The binder covers a largely acidic surface of a DUF3846 domain-containing protein from Bacillales, where strands, loops and helical segments present aspartates and glutamates alongside a hydrophobic patch.

Target sequence: MITVLIKHPHEDVAPIQIKDTDDVTRLVGGDFEVLADDRLDGVSLLVNEDLRGVAANNFPVTTDGFLDWVYGPCVFVKADGTSLTDEDMEKIRKYLASHV

Starting antibody Fv: VH: QVQLVESGGGVVRPGRSLRLSCAASGFTFSKYDMNWVRQAPGKGLEWVAYINKYGYRIYYRDSVKGRFTISRDDSKNTLYLQMNSLRTEDTAVYYCARARDRELEIWTKREPADVWGLGTTVTVSS VL: DIVMTQSPLSLSVTPGEPASISCRSSQSLLYNSVYIYLDWYLQKPGHSPQLLIYLASNRFSGVPDRFSGSGSGTEYTLKISRVEAEDVGVYYCMQRLKFPFTFGQGTKLEIK

Predicted starting complex, target first:
């Protein structure tokens, strides 16, 4: 079990425990892709890219120099596969708050 | 048997066009990001272009940007490279290469090329 | 663009002896404080490239354990503990941290 953060469109990010990638698939509503935002070191974003253009816009991201959107739910994981620490979660909250 | 086979190479004059195809078999093509990589005669490897599995993230090396177009047709299990305004420096063997499926428990944003095609030769000469 | 510089560009080795190939990047390949986006490929004579090592130190499936990768920051090394005849070819380091992806110039390994 590891601690991650789940972010739904229009909701505050919340901590949740996951056991494996099947839990992530359930949380995002299907197969997921790994994204990273250039501004958020040490964290990966797990999203269902089949929801692109279909589900609600969640928050903007910058990937490989391109501005884009996360659509639908997003799971934030520590890139090394360990639990997010309180420091990591604060970093993610600041990252989300910086979006205007 | 996992396999990638390129075709569409040939000898052309500068300024002409060629379309390369890469036929995929033995795996679910639509689940994989794809690359084109080239190798000029007697030279090293040079990455050319990338397309993600969904077809909306596309990247090129600067020297081909605006001239080459990478695309995919998942219904035909085929990757394409449309090469317009060819130059002599585009002379190379062109490989398609599959980005490997992500390992469970690793959260990387992109993967190494685990399967390479046989290559198709493009020669651009006066 | 991230420049990848290999040394040596050519290497002649007696069978059974070790070999070492260096690769330097113009900037760190570490991402997310975890992953070093550096791979090694081998192109045997007359063949397409094949993956040997990914993320600096992980051997790809089927690669013999005489191959090992290491490094950090901007300096990386591929080692072959005992060179065999089948190891002949050109070795490339490659970064996939940033587009455009870039290869080193290649190191040609030959048997003496």
């Amino acid at each position: 079990m590891i601690t991650v953060l789940i972010k739904h469109p229009h909701e505050d990010v919340a901590p949740i425990q996951i056991k494996d990638t099947d839990d992530v698939t359930r949380l995002v509503g299907g197969d997921f892709e790994v994204l990273a935002d250039d501004r958020l070191d040490g964290v990966s974003l797990l999203v269902n890219e089949d929801l692109r253009g279909v589900a609600a816009n969640n928050f903007p991201v910058t990937t490989d120099g391109f501005l884009d959107w996360v659509y639908g739910p997003c799971v934030f994981v520590k890139a090394d596969g360990t639990s997010l620490t309180d420091e990591d979660m604060e970093k993610i909250r600041k990252y989300l708050a910086s979006h205007v | 048997q996992v396999q990638l086979v390129e075709s569409g190479g040939g000898v052309v004059r500068p300024g002409r066009s060629l379309r390369l195809s890469c036929a995929a078999s033995g795996f679910t093509f639509s689940k994989y990001d794809m690359n084109w990589v080239r190798q000029a005669p007697g030279k090293g490897l040079e990455w050319v272009a990338y397309i993600n599995k969904y077809g909306y993230r596309i990247y090129y090396r600067d020297s081909v940007k605006g001239r080459f177009t990478i695309s995919r047709d998942d219904s035909k299990n085929t990757l394409y490279l449309q090469m317009n305004s060819l130059r002599t420096e585009d002379t190379a063997v062109y490989y398609c290469a599959r980005a490997r499926d992500r390992e469970l428990e690793i959260w990387t944003k992109r993967e190494p090329a685990d399967v390479w095609g046989l290559g198709t030769t493009v020669t651009v000469s006066s | 663009d991230i420049v990848m510089t290999q040394s040596p560009l050519s290497l002649s080795v007696t069978p059974g002896e070790p070999a070492s190939i260096s690769c330097r990047s113009s900037q760190s390949l570490l991402y997310n404080s975890v992953y070093i986006y550096l791979d090694w490929y081998l192109q045997k004579p007359g063949h397409s490239p094949q993956l040997l090592i990914y993320l600096a130190s992980n051997r790809f499936s089927g690669v013999p354990d005489r191959f090992s990768g290491s490094g950090s920051g901007t300096e990386y090394t591929l080692k072959i503990s005992r060179v065999e005849a089948e190891d002949v070819g050109v070795y490339y380091c490659m970064q996939r941290l940033k587009f455009p992806f870039t290869f080193g110039q290649g190191t040609k390994l030959e048997i003496k």

The prefixes H: and L: mark the binder's heavy and light chains, and unprefixed residues belong to the target. Numbering is sequential along each chain. All structures and binding effects described here are computed, and none is measured. Each candidate carries one edit to the current lead, initially the starting design.

## H:Arg102→Lys

With H:Arg102→Lys, in CDR-H3, engagement with the target is predicted to fade sharply. The arginine lies against Phe32 and Val34 and hydrogen-bonds to the Phe32 backbone, whereas the lysine candidate cannot be placed reliably. Since both residues are positive, charge alone seems insufficient here.

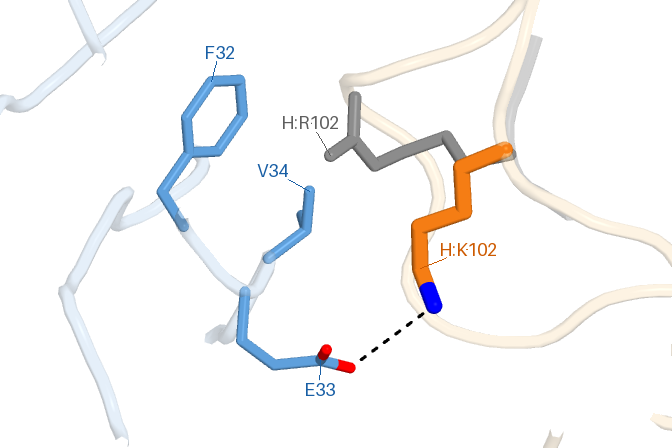
H:Arg102→Lys near Phe32, Glu33 and Val34, with the old side chain gray, the new one orange and target residues blue. Throughout, dashed lines are the polar contacts of just the one model drawn; the discussion ignores those that don't recur across predictions.

## H:Arg57→Lys

In CDR-H2, H:Arg57→Lys greatly weakens predicted affinity. The arginine forms a salt bridge with Asp68, despite the nearby positive charge of Arg52. Lysine loses that bridge and rests against Phe66, suggesting that the pairing needs the reach and geometry of the guanidinium group.

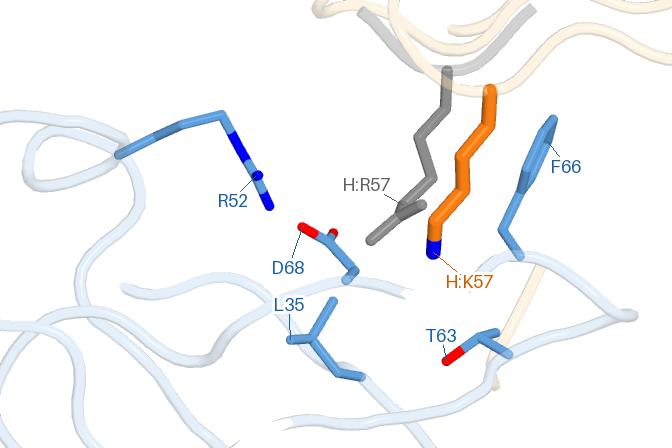
H:Arg57→Lys with Arg52, Phe66 and Asp68.

## H:Arg57→Ser

For H:Arg57→Ser, computed affinity is diminished relative to the current lead. The binder adopts a different pose, in which serine only grazes Thr25. Any relief from repulsion by Arg52 apparently fails to repay the loss of the Asp68 bridge.

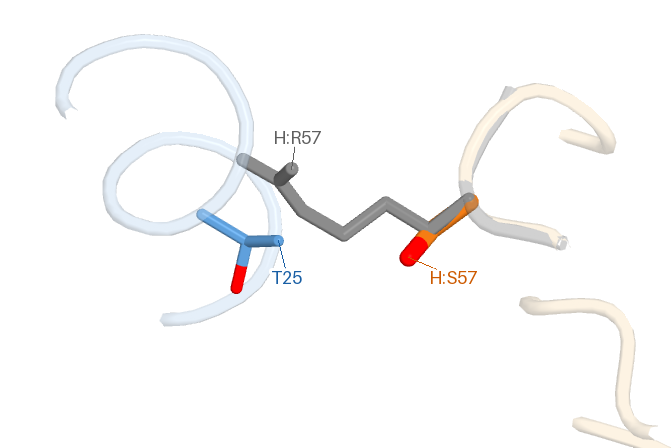
H:Arg57→Ser near Thr25, with the old binder laid onto the new pose.

## L:Phe99→Asn

Under L:Phe99→Asn, in CDR-L3, the interaction is expected to be strongly disfavoured. Phenylalanine lies against the loop residue Asp64, and no dependable pose emerges with asparagine. A small polar amide may be unable to replace the broad surface of the ring.

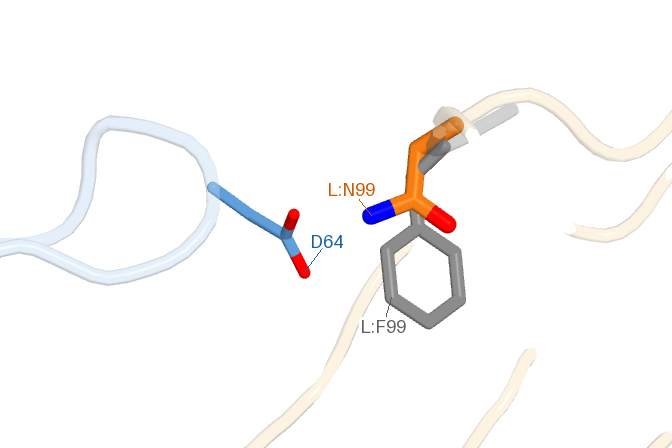
L:Phe99→Asn beside Asp64.

## L:Ser33→His

The L:Ser33→His candidate is predicted to bind the target less well. Histidine keeps the hydrogen bond that this CDR-L1 serine makes to Asp41 and adds packing against it. However, L:Tyr31 loses contact with Ala36, and L:Asn32 loses its backbone hydrogen bond to Asp41, so the larger side chain probably displaces its neighbours.

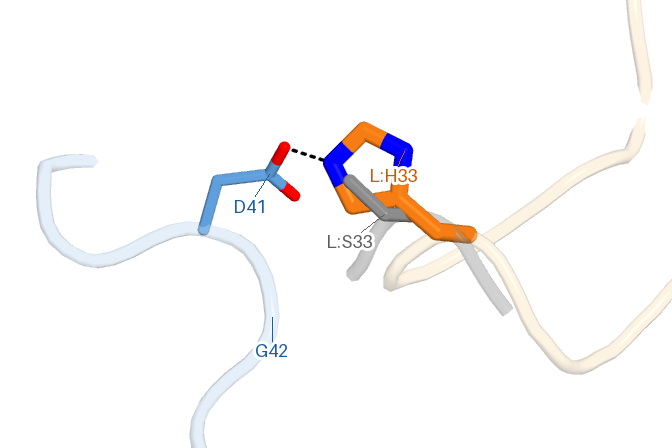
L:Ser33→His with Asp41 and Gly42.

## L:Ser33→Tyr

After L:Ser33→Tyr, the modelled binder holds the target far more loosely than the current lead does. Tyrosine lies against Asp41 and Gly42 but gives up the hydrogen bond to Asp41. Together with the histidine result, this suggests that a small hydrogen-bond donor suits this target loop.

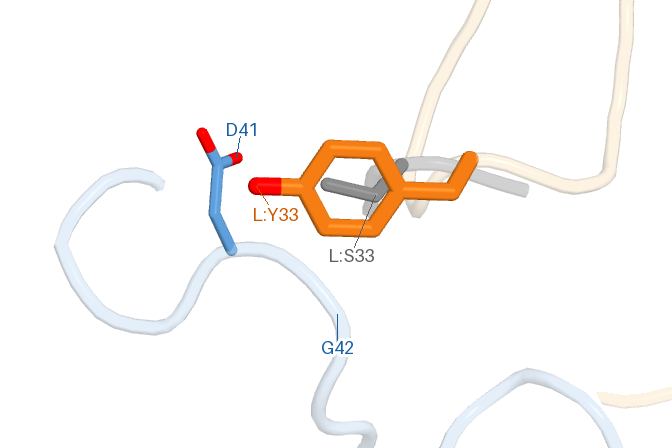
L:Ser33→Tyr with Asp41 and Gly42.

## H:Tyr59→Arg

With H:Tyr59→Arg, in CDR-H2, predicted engagement falls steeply. Tyrosine rests against Asp64 and Phe66, while the arginine candidate has no trustworthy placement. Aromatic packing may matter more here than a charge complementary to Asp64.

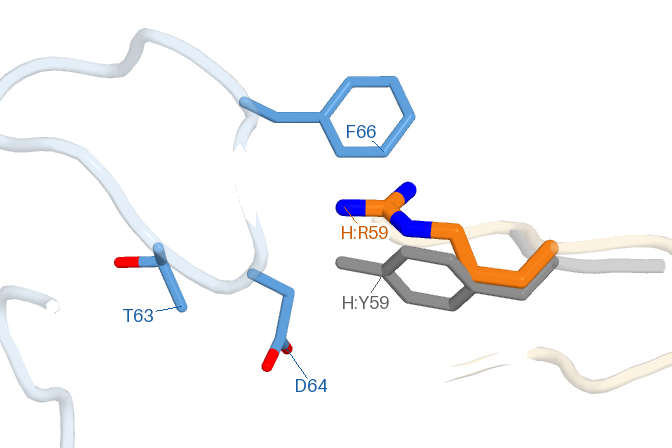
H:Tyr59→Arg with Thr63, Asp64 and Phe66.

## L:Asn32→Gln

In CDR-L1, L:Asn32→Gln improves predicted affinity, and the candidate becomes the current lead. Glutamine preserves the packing against Gly42 and Ala79 and the hydrogen bonds to Ser44 and the Val43 backbone, but drops those to Asp41 and Gly42. These contacts do not explain the gain, although the extra methylene may let the amide meet the strand with less strain.

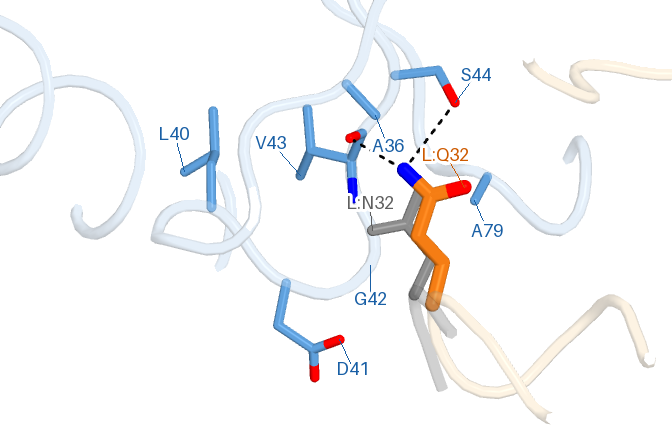
L:Asn32→Gln with Asp41, Gly42, Val43, Ser44 and Ala79.

## H:Trp107→His

For H:Trp107→His, in CDR-H3, computed affinity is greatly diminished relative to the current lead. Tryptophan covers the hydrophobic patch of Thr21, Phe32, Leu46, Val77 and Ala79, while its backbone hydrogen-bonds to Ser44. The histidine candidate's pose is uncertain, plausibly because a smaller, more polar ring cannot fill this site.

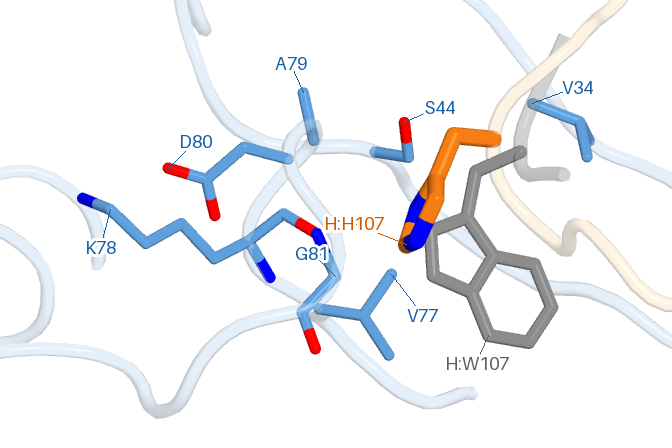
H:Trp107→His with Val34, Ser44, Val77 and Ala79.

## H:Tyr54→Arg

Under H:Tyr54→Arg, in CDR-H2, the interaction is expected to be favoured, and the edit joins L:Asn32→Gln in the current lead. Tyrosine hydrogen-bonds to Glu33 and lies against both Glu33 and Glu49. Arginine keeps the Glu49 contact and forms salt bridges with Glu33 on a strand and Asp50 on a helix. Linking these carboxylates appears to outweigh the loss of the bridge between H:Lys53 and Glu33.

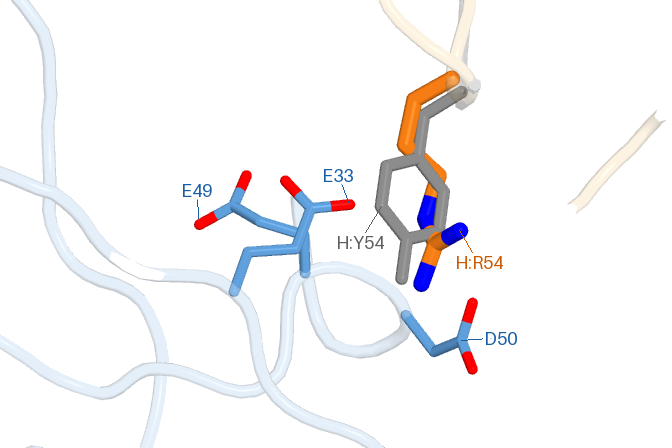
H:Tyr54→Arg with Glu33, Glu49 and Asp50.

## L:Phe99→Glu

The L:Phe99→Glu candidate is predicted to bind much more weakly. The ring's packing against Asp64 gives way to a carboxylate close to that same acidic residue. Repulsion probably compounds the loss of contact surface.

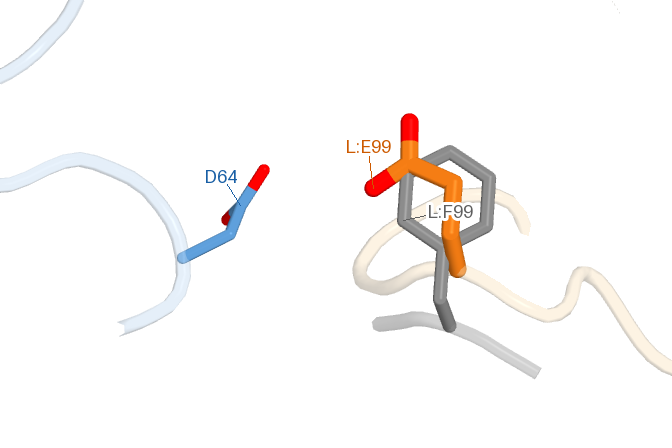
L:Phe99→Glu beside Asp64.

## L:Phe99→His

After L:Phe99→His, the modelled hold on the target is far looser than that of the current lead. Histidine retains a ring but makes only marginal contact with Asp64. All three replacements are more polar than phenylalanine, which points to a need for a large hydrophobic side chain.

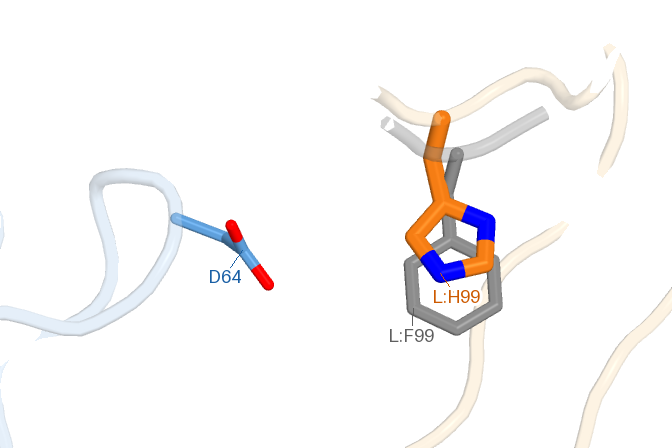
L:Phe99→His beside Asp64.

## L:Gln32→Phe

With L:Gln32→Phe, engagement is predicted to fade markedly. Phenylalanine retains only the Gly42 contact, losing the packing against Ala79 and the hydrogen bonds to Val43 and Ser44. Nearby, L:Tyr31 loses a hydrogen bond to Asp38, and L:Tyr35 no longer rests against Ala79. A bulky ring without polar groups seems to unsettle much of CDR-L1.

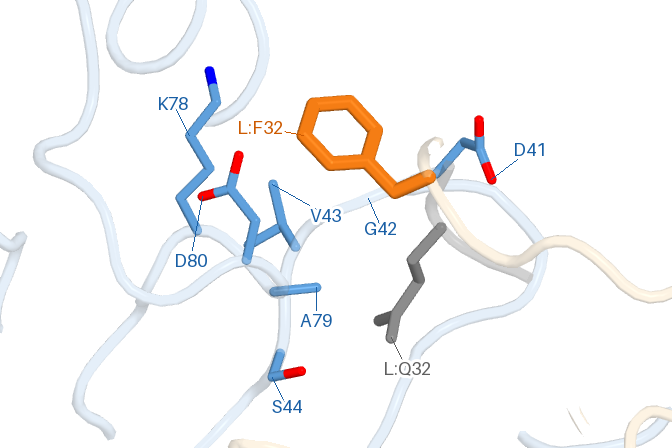
L:Gln32→Phe with Gly42, Val43, Ser44 and Ala79.

## H:Tyr56→Asp

In CDR-H2, H:Tyr56→Asp weakens predicted affinity. In the current lead, tyrosine hydrogen-bonds to Glu49 and Arg52 and lies against the latter. Aspartate instead sits close to Glu49, which presumably repels it. H:Tyr59 also loses its packing against Asp64, and a new contact between H:Trp107 and Val34 apparently does not compensate.

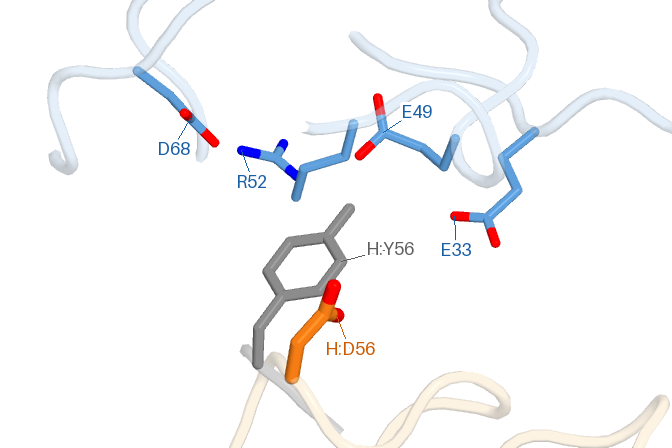
H:Tyr56→Asp with Glu33, Glu49, Arg52 and Asp68.

## H:Asn52→Ser

For H:Asn52→Ser, also in CDR-H2, computed affinity is improved over the current lead, and the edit is kept. Asparagine has no stable target contact, and serine only brushes Glu33. Around it, however, H:Lys53 gains a salt bridge with Asp31, the H:Arg54 backbone hydrogen-bonds to Glu33, and H:Arg57 meets Leu35, although H:Leu104 leaves Thr21. The benefit is probably indirect, with the smaller residue letting the loop settle against the target.

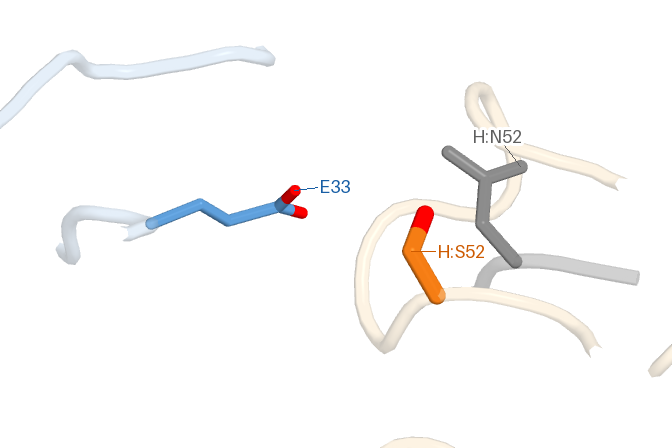
H:Asn52→Ser beside Glu33.

## The resulting design and its interface

The best design combines L:Asn32→Gln, H:Tyr54→Arg and H:Asn52→Ser. It is predicted to bind far better than the starting antibody, and its interface is modelled with confidence.

Final sequence: VH: QVQLVESGGGVVRPGRSLRLSCAASGFTFSKYDMNWVRQAPGKGLEWVAYISKRGYRIYYRDSVKGRFTISRDDSKNTLYLQMNSLRTEDTAVYYCARARDRELEIWTKREPADVWGLGTTVTVSS VL: DIVMTQSPLSLSVTPGEPASISCRSSQSLLYQSVYIYLDWYLQKPGHSPQLLIYLASNRFSGVPDRFSGSGSGTEYTLKISRVEAEDVGVYYCMQRLKFPFTFGQGTKLEIK

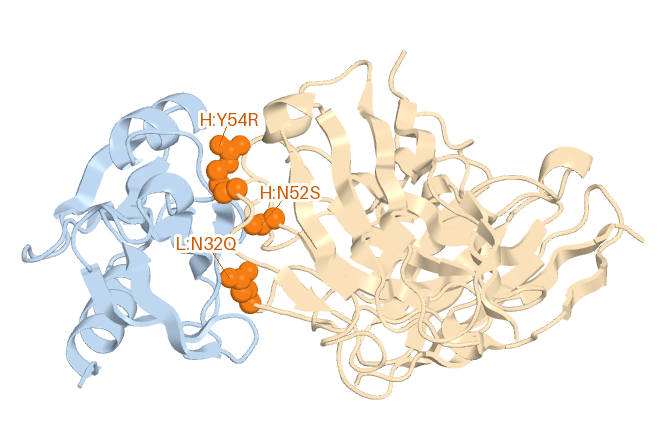
The final complex, with the target pale blue, the binder pale orange and the edited side chains as orange spheres.

The predictions favour a binder that combines aromatic packing with carefully placed positive charge. H:Trp107 covers the hydrophobic patch, H:Tyr59 and L:Phe99 lie against Asp64, and H:Tyr56 meets Glu49 and Arg52. Among the basic residues, H:Arg54 pairs with Asp50 and H:Arg57 with Glu49 and Asp68, while H:Arg102 rests against Val34. H:Lys53 bridges to Asp31, and H:Lys109 and H:Arg110 to Asp64, though no edit tests these three. The preferred polar residues are glutamine at L:32, which hydrogen-bonds to Val43 and Ser44, and small serines at L:33 and H:52.

The same predictions argue against exchanging arginine for lysine at H:57 or H:102, placing rings at L:32 or L:33, and bringing carboxylates near Glu49 or Asp64. They also favour keeping the aromatic residues at H:56, H:59, H:107 and L:99. Even on this acidic surface, the value of added charge depends on position: arginine is disfavoured at H:59 but favoured at H:54, where it reaches a cluster of carboxylates.